Biochemist: The target is an ABM domain-containing protein: MKEKLVVVATVIAHQGKEDQLREALLELVSFAKTEPGFVQYDLHVSLERSGEFVFYEIWEDEQSLDLHNNTDSMKAFGAKAGQWIQSVTLNKYKRIS

The starting binder is this nanobody: QVQLQESGGGLVQAGGSLRLSCTTSGFTASIDILSWFRQAPGEEREFVGAILKIFSLTDYADSVKGRFTISRDNAKNTFYLQMNSLKTEDTAVYYCAAKVRGASLRSGEEDFDYWGQGTQVTVSS

The two are predicted to dock like this:
Amino acid sequence: MKEKLVVVATVIAHQGKEDQLREALLELVSFAKTEPGFVQYDLHVSLERSGEFVFYEIWEDEQSLDLHNNTDSMKAFGAKAGQWIQSVTLNKYKRIS
Amino acid sequence: QVQLQESGGGLVQAGGSLRLSCTTSGFTASIDILSWFRQAPGEEREFVGAILKIFSLTDYADSVKGRFTISRDNAKNTFYLQMNSLKTEDTAVYYCAAKVRGASLRSGEEDFDYWGQGTQVTVSS
Repeated sequence: MKEKLVVVATVIAHQGKEDQLREALLELVSFAKTEPGFVQYDLHVSLERSGEFVFYEIWEDEQSLDLHNNTDSMKAFGAKAGQWIQSVTLNKYKRIS
Repeated sequence: QVQLQESGGGLVQAGGSLRLSCTTSGFTASIDILSWFRQAPGEEREFVGAILKIFSLTDYADSVKGRFTISRDNAKNTFYLQMNSLKTEDTAVYYCAAKVRGASLRSGEEDFDYWGQGTQVTVSS
């Protein structure tokens, strides 16, 4: 049985833009749960660094992740919220336990 | 087997526009970041701009901000660099570069695994 794709994406807000970014990211969570290949899409805020958010995502496969990243909602989010984002990292994993 | 091919370079008058294309093929994993770099004769290669797959986020060097726009067309496996309001100092060989593992804005050129051969852009006054 093929293991699902795990994604960890860290998004860091520009100073002073933390609330705007938080609100926009929360809107994405609701949208992601309607997508084909969605398994899990959880947003977290850092307890240690202000303005740092982490998505923990599970998708059926990389193709499902590609479809998610190419949706109009994701592009619209980037166009609107990109100004509030200092940095983004995305890493992909397979579960081994 | 992985290839990046730039096209669209040429001669253009100052103040004009040009669109470069970077066509991708042979990738088994999706591209996480695509960047454009340029190199003028006798100068070091410099960052022009990048697009991340996530959110379609873009970032640009200060020297081109507001004049250049990066976009992508996944159906054509192609990324674009739209260059407007061109200046003679934009004259350079332009390269696209791709990374398939991990993504971060402002990656240095050491972080990129795949490079195109370059396309010449010449801006005349």

With each chain numbered sequentially, how does it sit?

Structural biologist: All the structures and binding effects here are computed predictions, with no measurements behind them. The binder's CDR2 supplies a hydrophobic patch: Phe55 lies against target Leu28, Met74, Phe77 and Ile85, Ile54 against Val88 and Leu90, and Leu57 against Ile85. Binder Asp32 and Lys53 form salt bridges with target Lys92 and Asp66, respectively. Binder Ser30, Arg72 and Asn74 add hydrogen bonds, and Ala103 in CDR3 pairs backbones with target Leu90.

Biochemist: What does Phe55Val+Leu57Val do in CDR2?

Structural biologist: The modelled interaction gets much weaker. The mutant has no reliable placement on the target. Valines are probably too short to reach the surface that phenylalanine and leucine cover, though neither mutation is isolated.

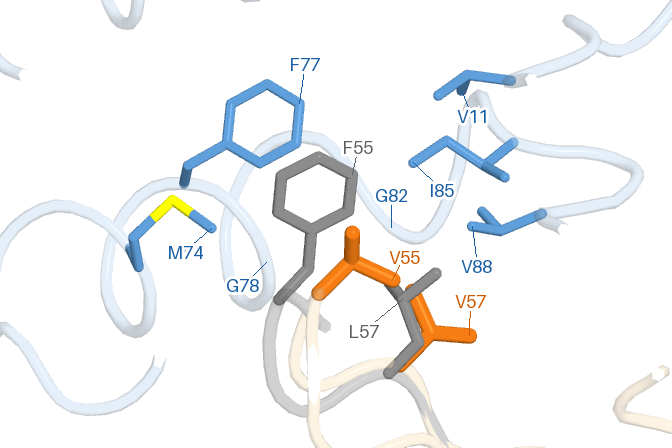
Phe55Val+Leu57Val is overlaid on the earlier pose, with old side chains gray, new ones orange, and target residues including Met74, Phe77 and Ile85 blue. These views use one predicted model apiece and draw its polar contacts as dashes; some don't hold up in repeat predictions, and the text doesn't count them.

Biochemist: And Lys53Leu+Phe55Ala, in the same loop?

Structural biologist: Predicted binding is reduced. Leu53 loses the salt bridge to target Asp66 and only grazes Asn69, while Ala55 keeps target Met74 and Phe77 but loses Leu28 and Ile85. Either the missing charge or the missing ring could be responsible.

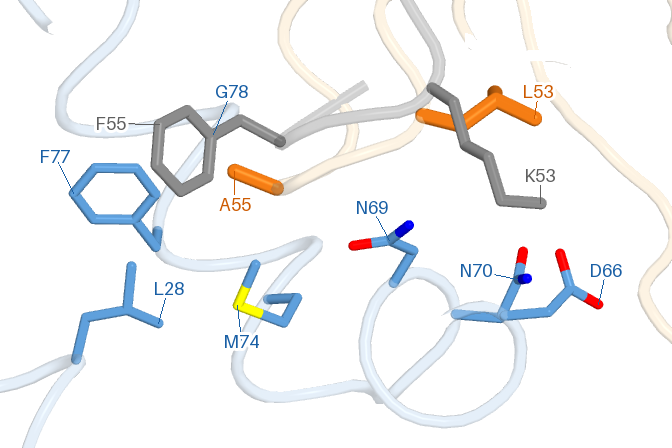
Lys53Leu+Phe55Ala is shown with target Leu28, Asp66, Asn69, Met74 and Phe77.

Biochemist: What about Leu52Tyr, also in CDR2?

Structural biologist: This mutant is predicted to bind more weakly. Leucine brushes target Val88, whereas tyrosine finds no stable partner. Binder Lys53 also ends up near target Lys92, so repulsion between positive charges may contribute.

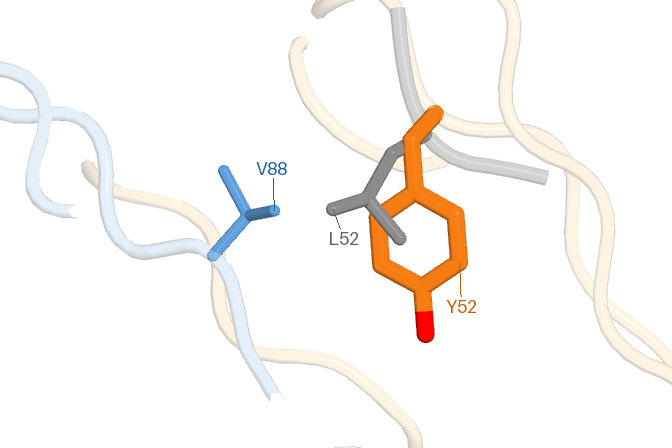
Leu52Tyr is shown with target Val88.

Biochemist: How does Phe55Asn fare?

Structural biologist: Predicted binding drops sharply, and no dependable pose emerges. A small polar amide presumably cannot replace a ring lying among the target's hydrophobic side chains. The starting design remains the incumbent, our best so far.

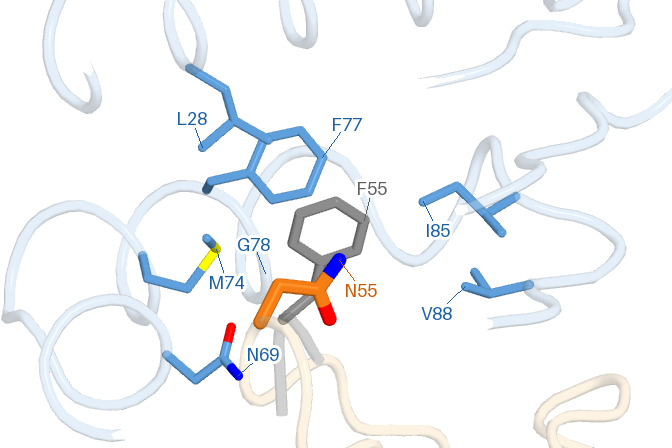
Phe55Asn is shown with target Leu28, Met74, Phe77 and Ile85.

Biochemist: What happens with Arg101Asn in CDR3?

Structural biologist: Predicted binding is improved, and this mutant becomes the incumbent. Arginine has no lasting target contact, while asparagine lightly touches target Lys92. Removing a positive charge near that lysine may matter more than such a faint contact.

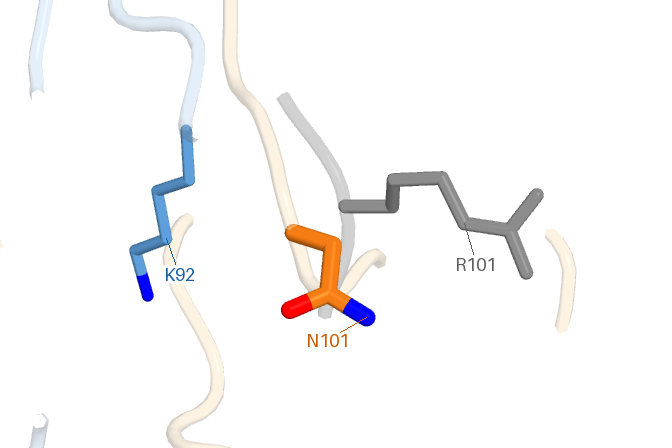
Arg101Asn is shown with target Lys92.

Biochemist: And Asn101Glu on that background?

Structural biologist: The modelled interaction gets weaker. Glutamate might be expected to attract target Lys92, but it forms no stable contact, and binder Lys53 now lies near that lysine. Charge at 101 alone doesn't explain the ranking. Asn101 stays.

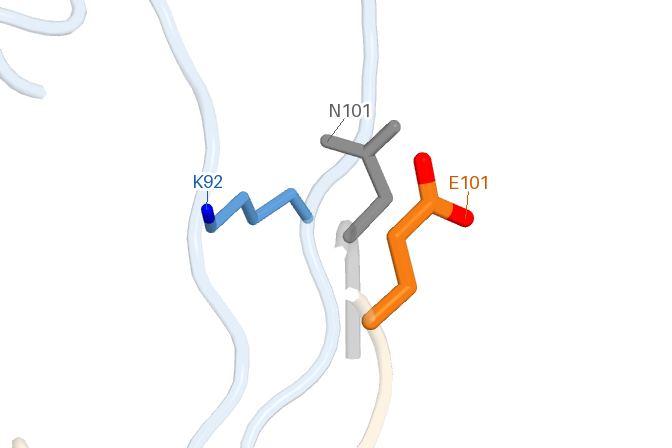
Asn101Glu is shown with target Lys92.

Biochemist: Back in CDR2, what does Phe55Trp do?

Structural biologist: The mutant is predicted to bind more tightly. Tryptophan keeps target Leu28, Met74, Phe77 and Ile85 and adds Val11, Leu25, Gly78 and the target's own Phe55. The larger indole seems to fill this hydrophobic pocket between helices and strands more completely. The incumbent now carries Trp55 and Asn101.

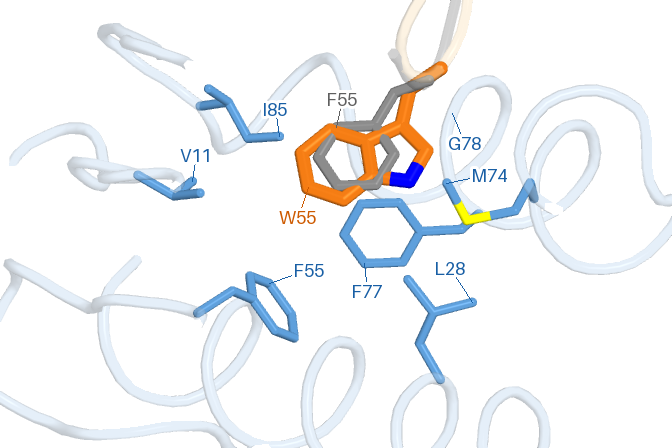
Phe55Trp is shown with target Val11, Leu28, Phe55, Met74 and Phe77.

Biochemist: What about Trp55Met?

Structural biologist: Predicted binding is greatly reduced. Methionine reaches target Val11, Phe55, Met74 and Phe77 but gives up Leu25, Leu28, Gly78 and Ile85. New contacts from binder Ser56 don't compensate. The pocket appears to need breadth as well as reach.

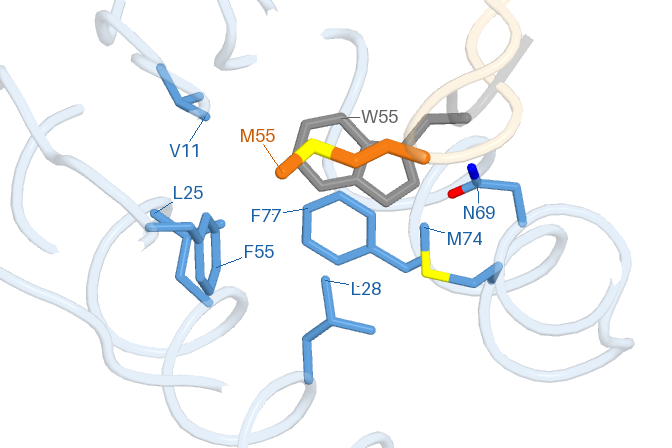
Trp55Met is shown with target Val11, Leu25, Leu28, Met74 and Phe77.

Biochemist: How does Leu57Asp+Ser104His, spanning CDR2 and CDR3, compare?

Structural biologist: It is predicted to bind far more weakly, with no trustworthy pose. In the incumbent, Leu57 rests on target Ile85 and Val88, and Ser104 hydrogen-bonds to target Thr89. Aspartate could be costly on that nonpolar surface, or histidine could crowd the strand; this pair doesn't separate them.

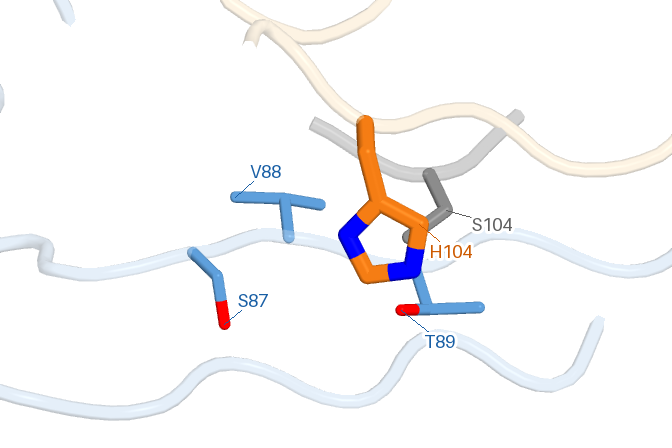
The Ser104His mutation is shown with target Ser87, Val88 and Thr89.

Biochemist: And Trp55Leu?

Structural biologist: The modelled interaction gets much weaker. Leucine touches target Met74, Phe77 and Val88 but misses Val11, Leu25 and Leu28, among others. As with methionine, hydrophobicity without a broad ring seems insufficient.

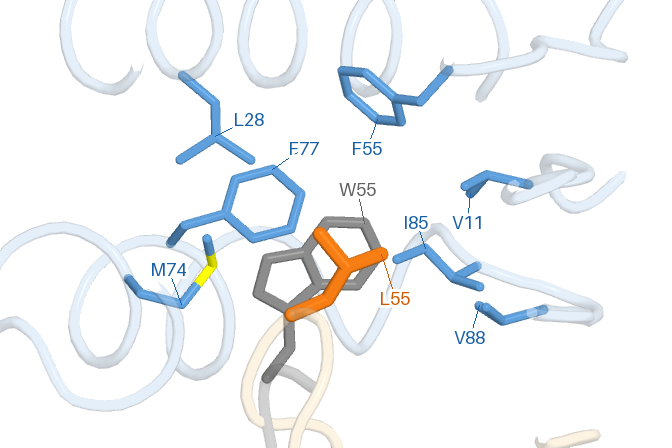
Trp55Leu is shown with target Leu28, Met74, Phe77 and Val88.

Biochemist: What comes of Trp55Phe+Arg106Tyr?

Structural biologist: Predicted binding is reduced. Phenylalanine returns to its original, smaller footprint, and CDR3 position 106 has no consistent target contact with either side chain. The earlier Phe55Trp comparison points to the smaller ring, although Arg106Tyr's own effect is unknown.

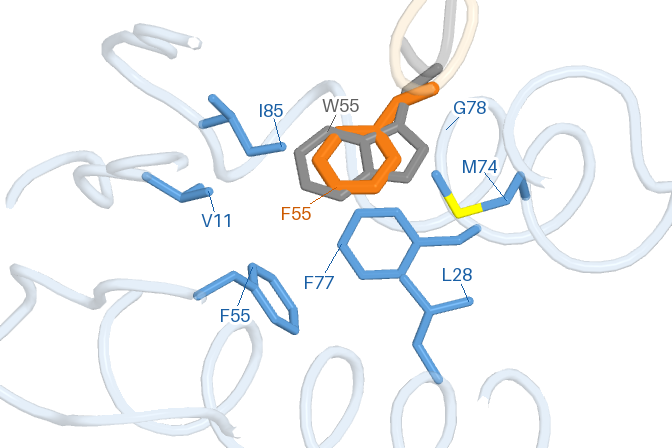
The Trp55Phe mutation is shown with target Val11, Leu28, Met74 and Phe77.

Biochemist: What does Ser104Gly do in CDR3?

Structural biologist: It makes the modelled interaction far weaker. Serine's hydrogen bond and packing with target Thr89 give way to glancing contacts with Val88 and Thr89. Glycine may also loosen the loop beside binder Ala103, whose backbone pairs with the target's.

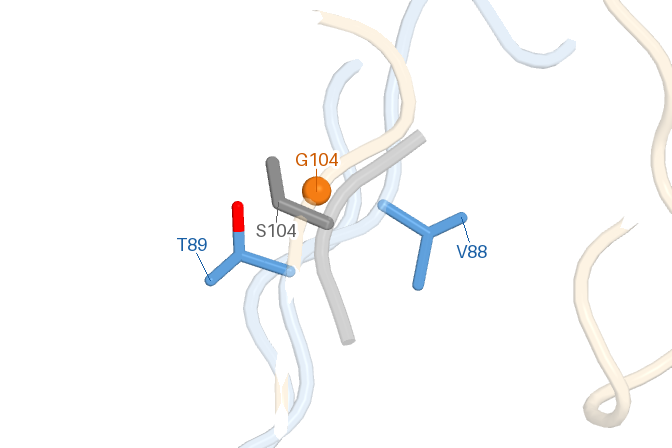
Ser104Gly is shown with target Val88 and Thr89.

Biochemist: How about Leu57Trp in CDR2?

Structural biologist: This mutant is expected to bind much more weakly. Tryptophan lies against target Gly82 instead of Ile85 and Val88, and binder Ser104 loses its hydrogen bond to target Thr89. The large ring apparently cannot settle where leucine does.

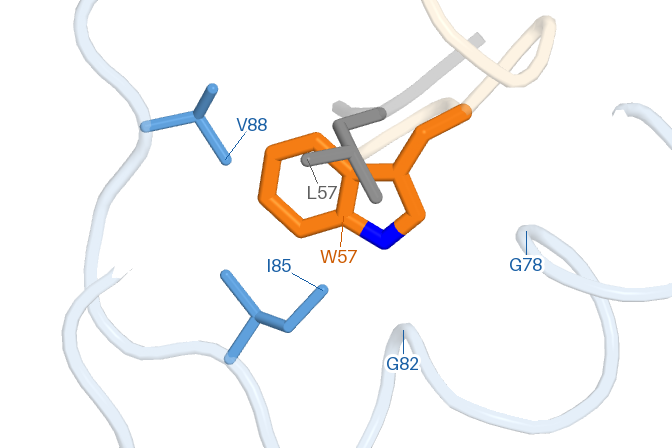
Leu57Trp is shown with target Gly78, Gly82, Ile85 and Val88.

Biochemist: And Ala103Met in CDR3?

Structural biologist: Predicted binding falls steeply. Methionine keeps the backbone hydrogen bond with target Leu90 and adds packing against it. However, binder Leu52, Ile54 and Ser104 lose interactions with target Val88, Met74 and Thr89, respectively, suggesting that the extra bulk disturbs both loops.

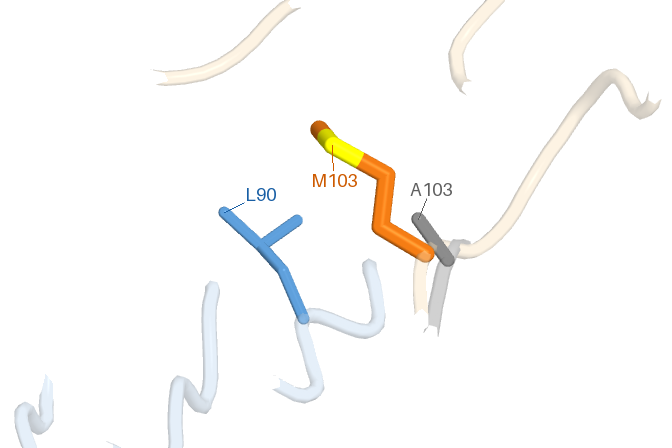
Ala103Met is shown with target Leu90.

Biochemist: What happens with Ile33Gln+Ser104Thr, in CDR1 and CDR3?

Structural biologist: The modelled interaction gets stronger, and both mutations join the incumbent. Position 33 has no persistent target contact before or after, and Thr104 only skims target Val88 and Thr89, without serine's hydrogen bond. Elsewhere, binder Ser30 gains a hydrogen bond to target Glu62 and binder Lys53 settles against target Asn69, while Ile54 and Trp55 of the binder shed some packing. The benefit may be indirect.

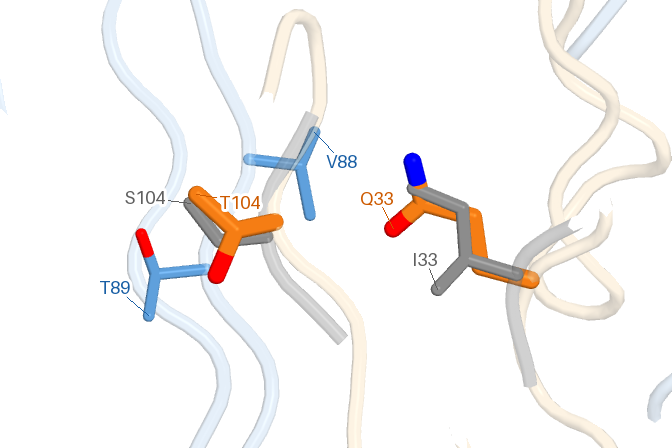
Ile33Gln+Ser104Thr is shown with target Val88 and Thr89.

Biochemist: What does Thr104Ser do from there?

Structural biologist: Predicted binding is essentially unchanged, although serine restores the hydrogen bond to target Thr89. Since this mutant retains Gln33, the previous gain probably comes from Ile33Gln, perhaps through how CDR1 sits. The incumbent keeps Thr104.

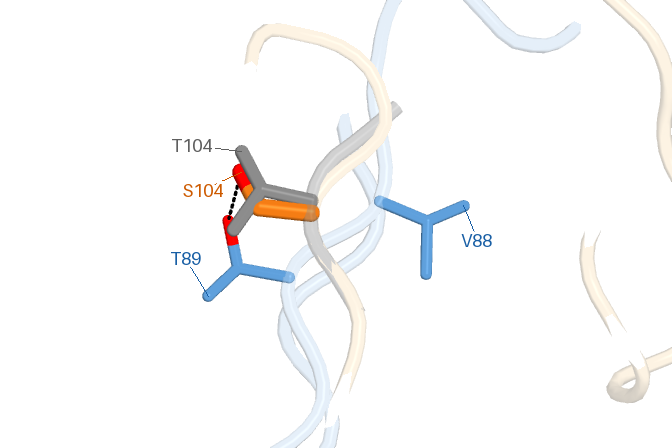
Thr104Ser is shown with target Val88 and Thr89.

Biochemist: And Ser107Leu, further along CDR3?

Structural biologist: The modelled interaction stays about the same, so the incumbent stands. Neither side chain engages the target consistently, so the added hydrophobic surface seems to have nothing to cover.

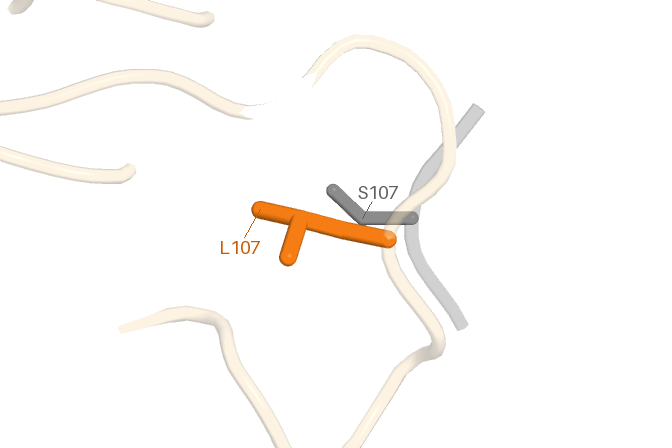
Ser107Leu is shown with no target residue close enough to draw.

Biochemist: How does Ser56Pro in CDR2 fare?

Structural biologist: It is predicted to bind more weakly. A faint contact with target Lys75 becomes one with Gly78, while binder Lys53 loses its packing against target Asn69 and binder Trp55 loses target Leu25. Proline's constrained backbone may shift the loop that presents the indole.

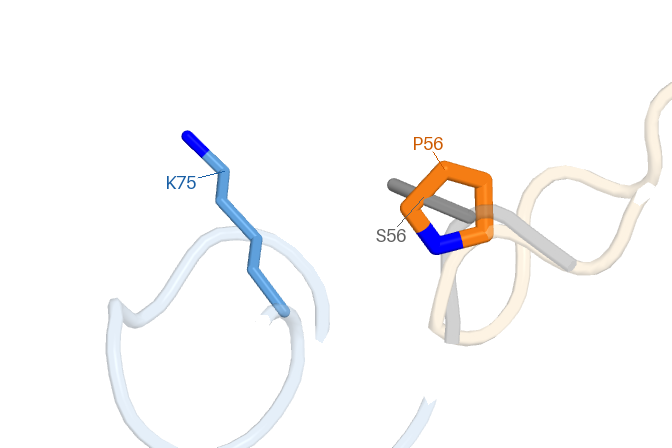
Ser56Pro is shown with target Lys75.

Biochemist: What about Trp55Glu?

Structural biologist: Predicted binding is greatly reduced, and the mutant cannot be placed with confidence. Glutamate removes the indole's extensive packing and would bring a charge into a largely hydrophobic pocket, probably at a high cost in lost hydration.

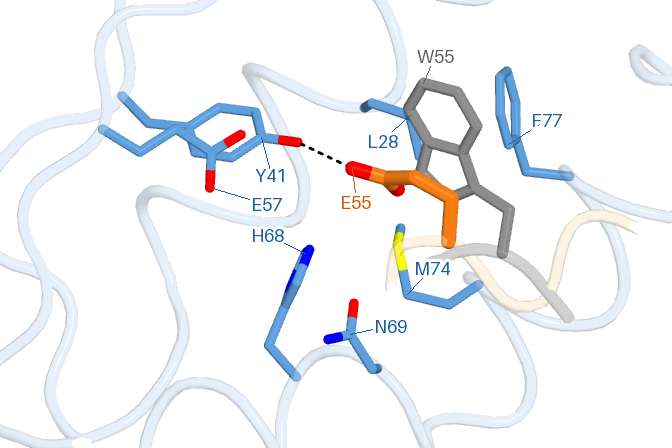
Trp55Glu is shown with target Leu28, Tyr41, Glu57, His68, Met74 and Phe77.

Biochemist: Which design ranks highest overall?

Structural biologist: The incumbent, carrying Ile33Gln+Phe55Trp+Arg101Asn+Ser104Thr. It is predicted to bind much more tightly than the start, with a confidently modelled interface. Its sequence is: QVQLQESGGGLVQAGGSLRLSCTTSGFTASIDQLSWFRQAPGEEREFVGAILKIWSLTDYADSVKGRFTISRDNAKNTFYLQMNSLKTEDTAVYYCAAKVNGATLRSGEEDFDYWGQGTQVTVSS

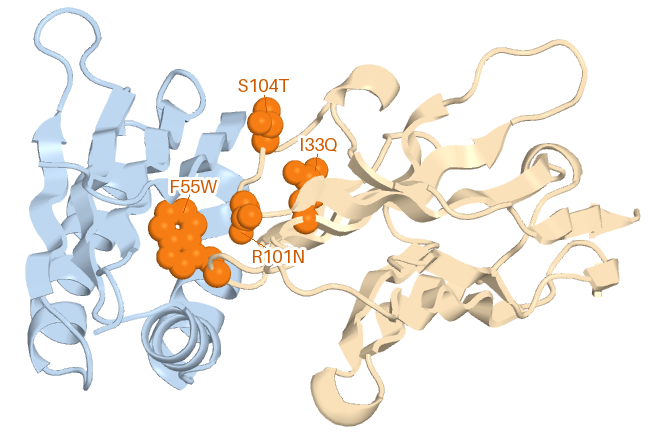
The whole final complex shows the target in pale blue and the binder in pale orange, with side chains that differ from the start as orange spheres.

Biochemist: So what does this target want from a binder?

Structural biologist: Above all, the predictions favor a broad aromatic side chain at binder position 55, filling the pocket lined by target Val11, Leu25, Leu28, Phe55, Met74, Phe77 and Ile85. Tryptophan does best of those tried. Around it, the best design keeps medium-sized aliphatic residues, Leu52, Ile54 and Leu57, against target Val88, Leu90 and Ile85, respectively.

In CDR3, binder Ala103 and Leu105 pair backbones with target Leu90 and Val88, and the predictions favor alanine at 103, serine or threonine at 104, and neutral asparagine at 101. Binder Asp32 and Lys53 keep their salt bridges to target Lys92 and Asp66, binder Ser30 hydrogen-bonds to target Glu62, and glutamine at binder position 33 appears to help indirectly.

On the binder, the predictions argue against smaller, polar or charged replacements at 55, tyrosine at 52, proline at 56, tryptophan at 57, methionine at 103 and glycine at 104. Extra hydrophobic bulk seems to pay only where the target has a pocket to receive it.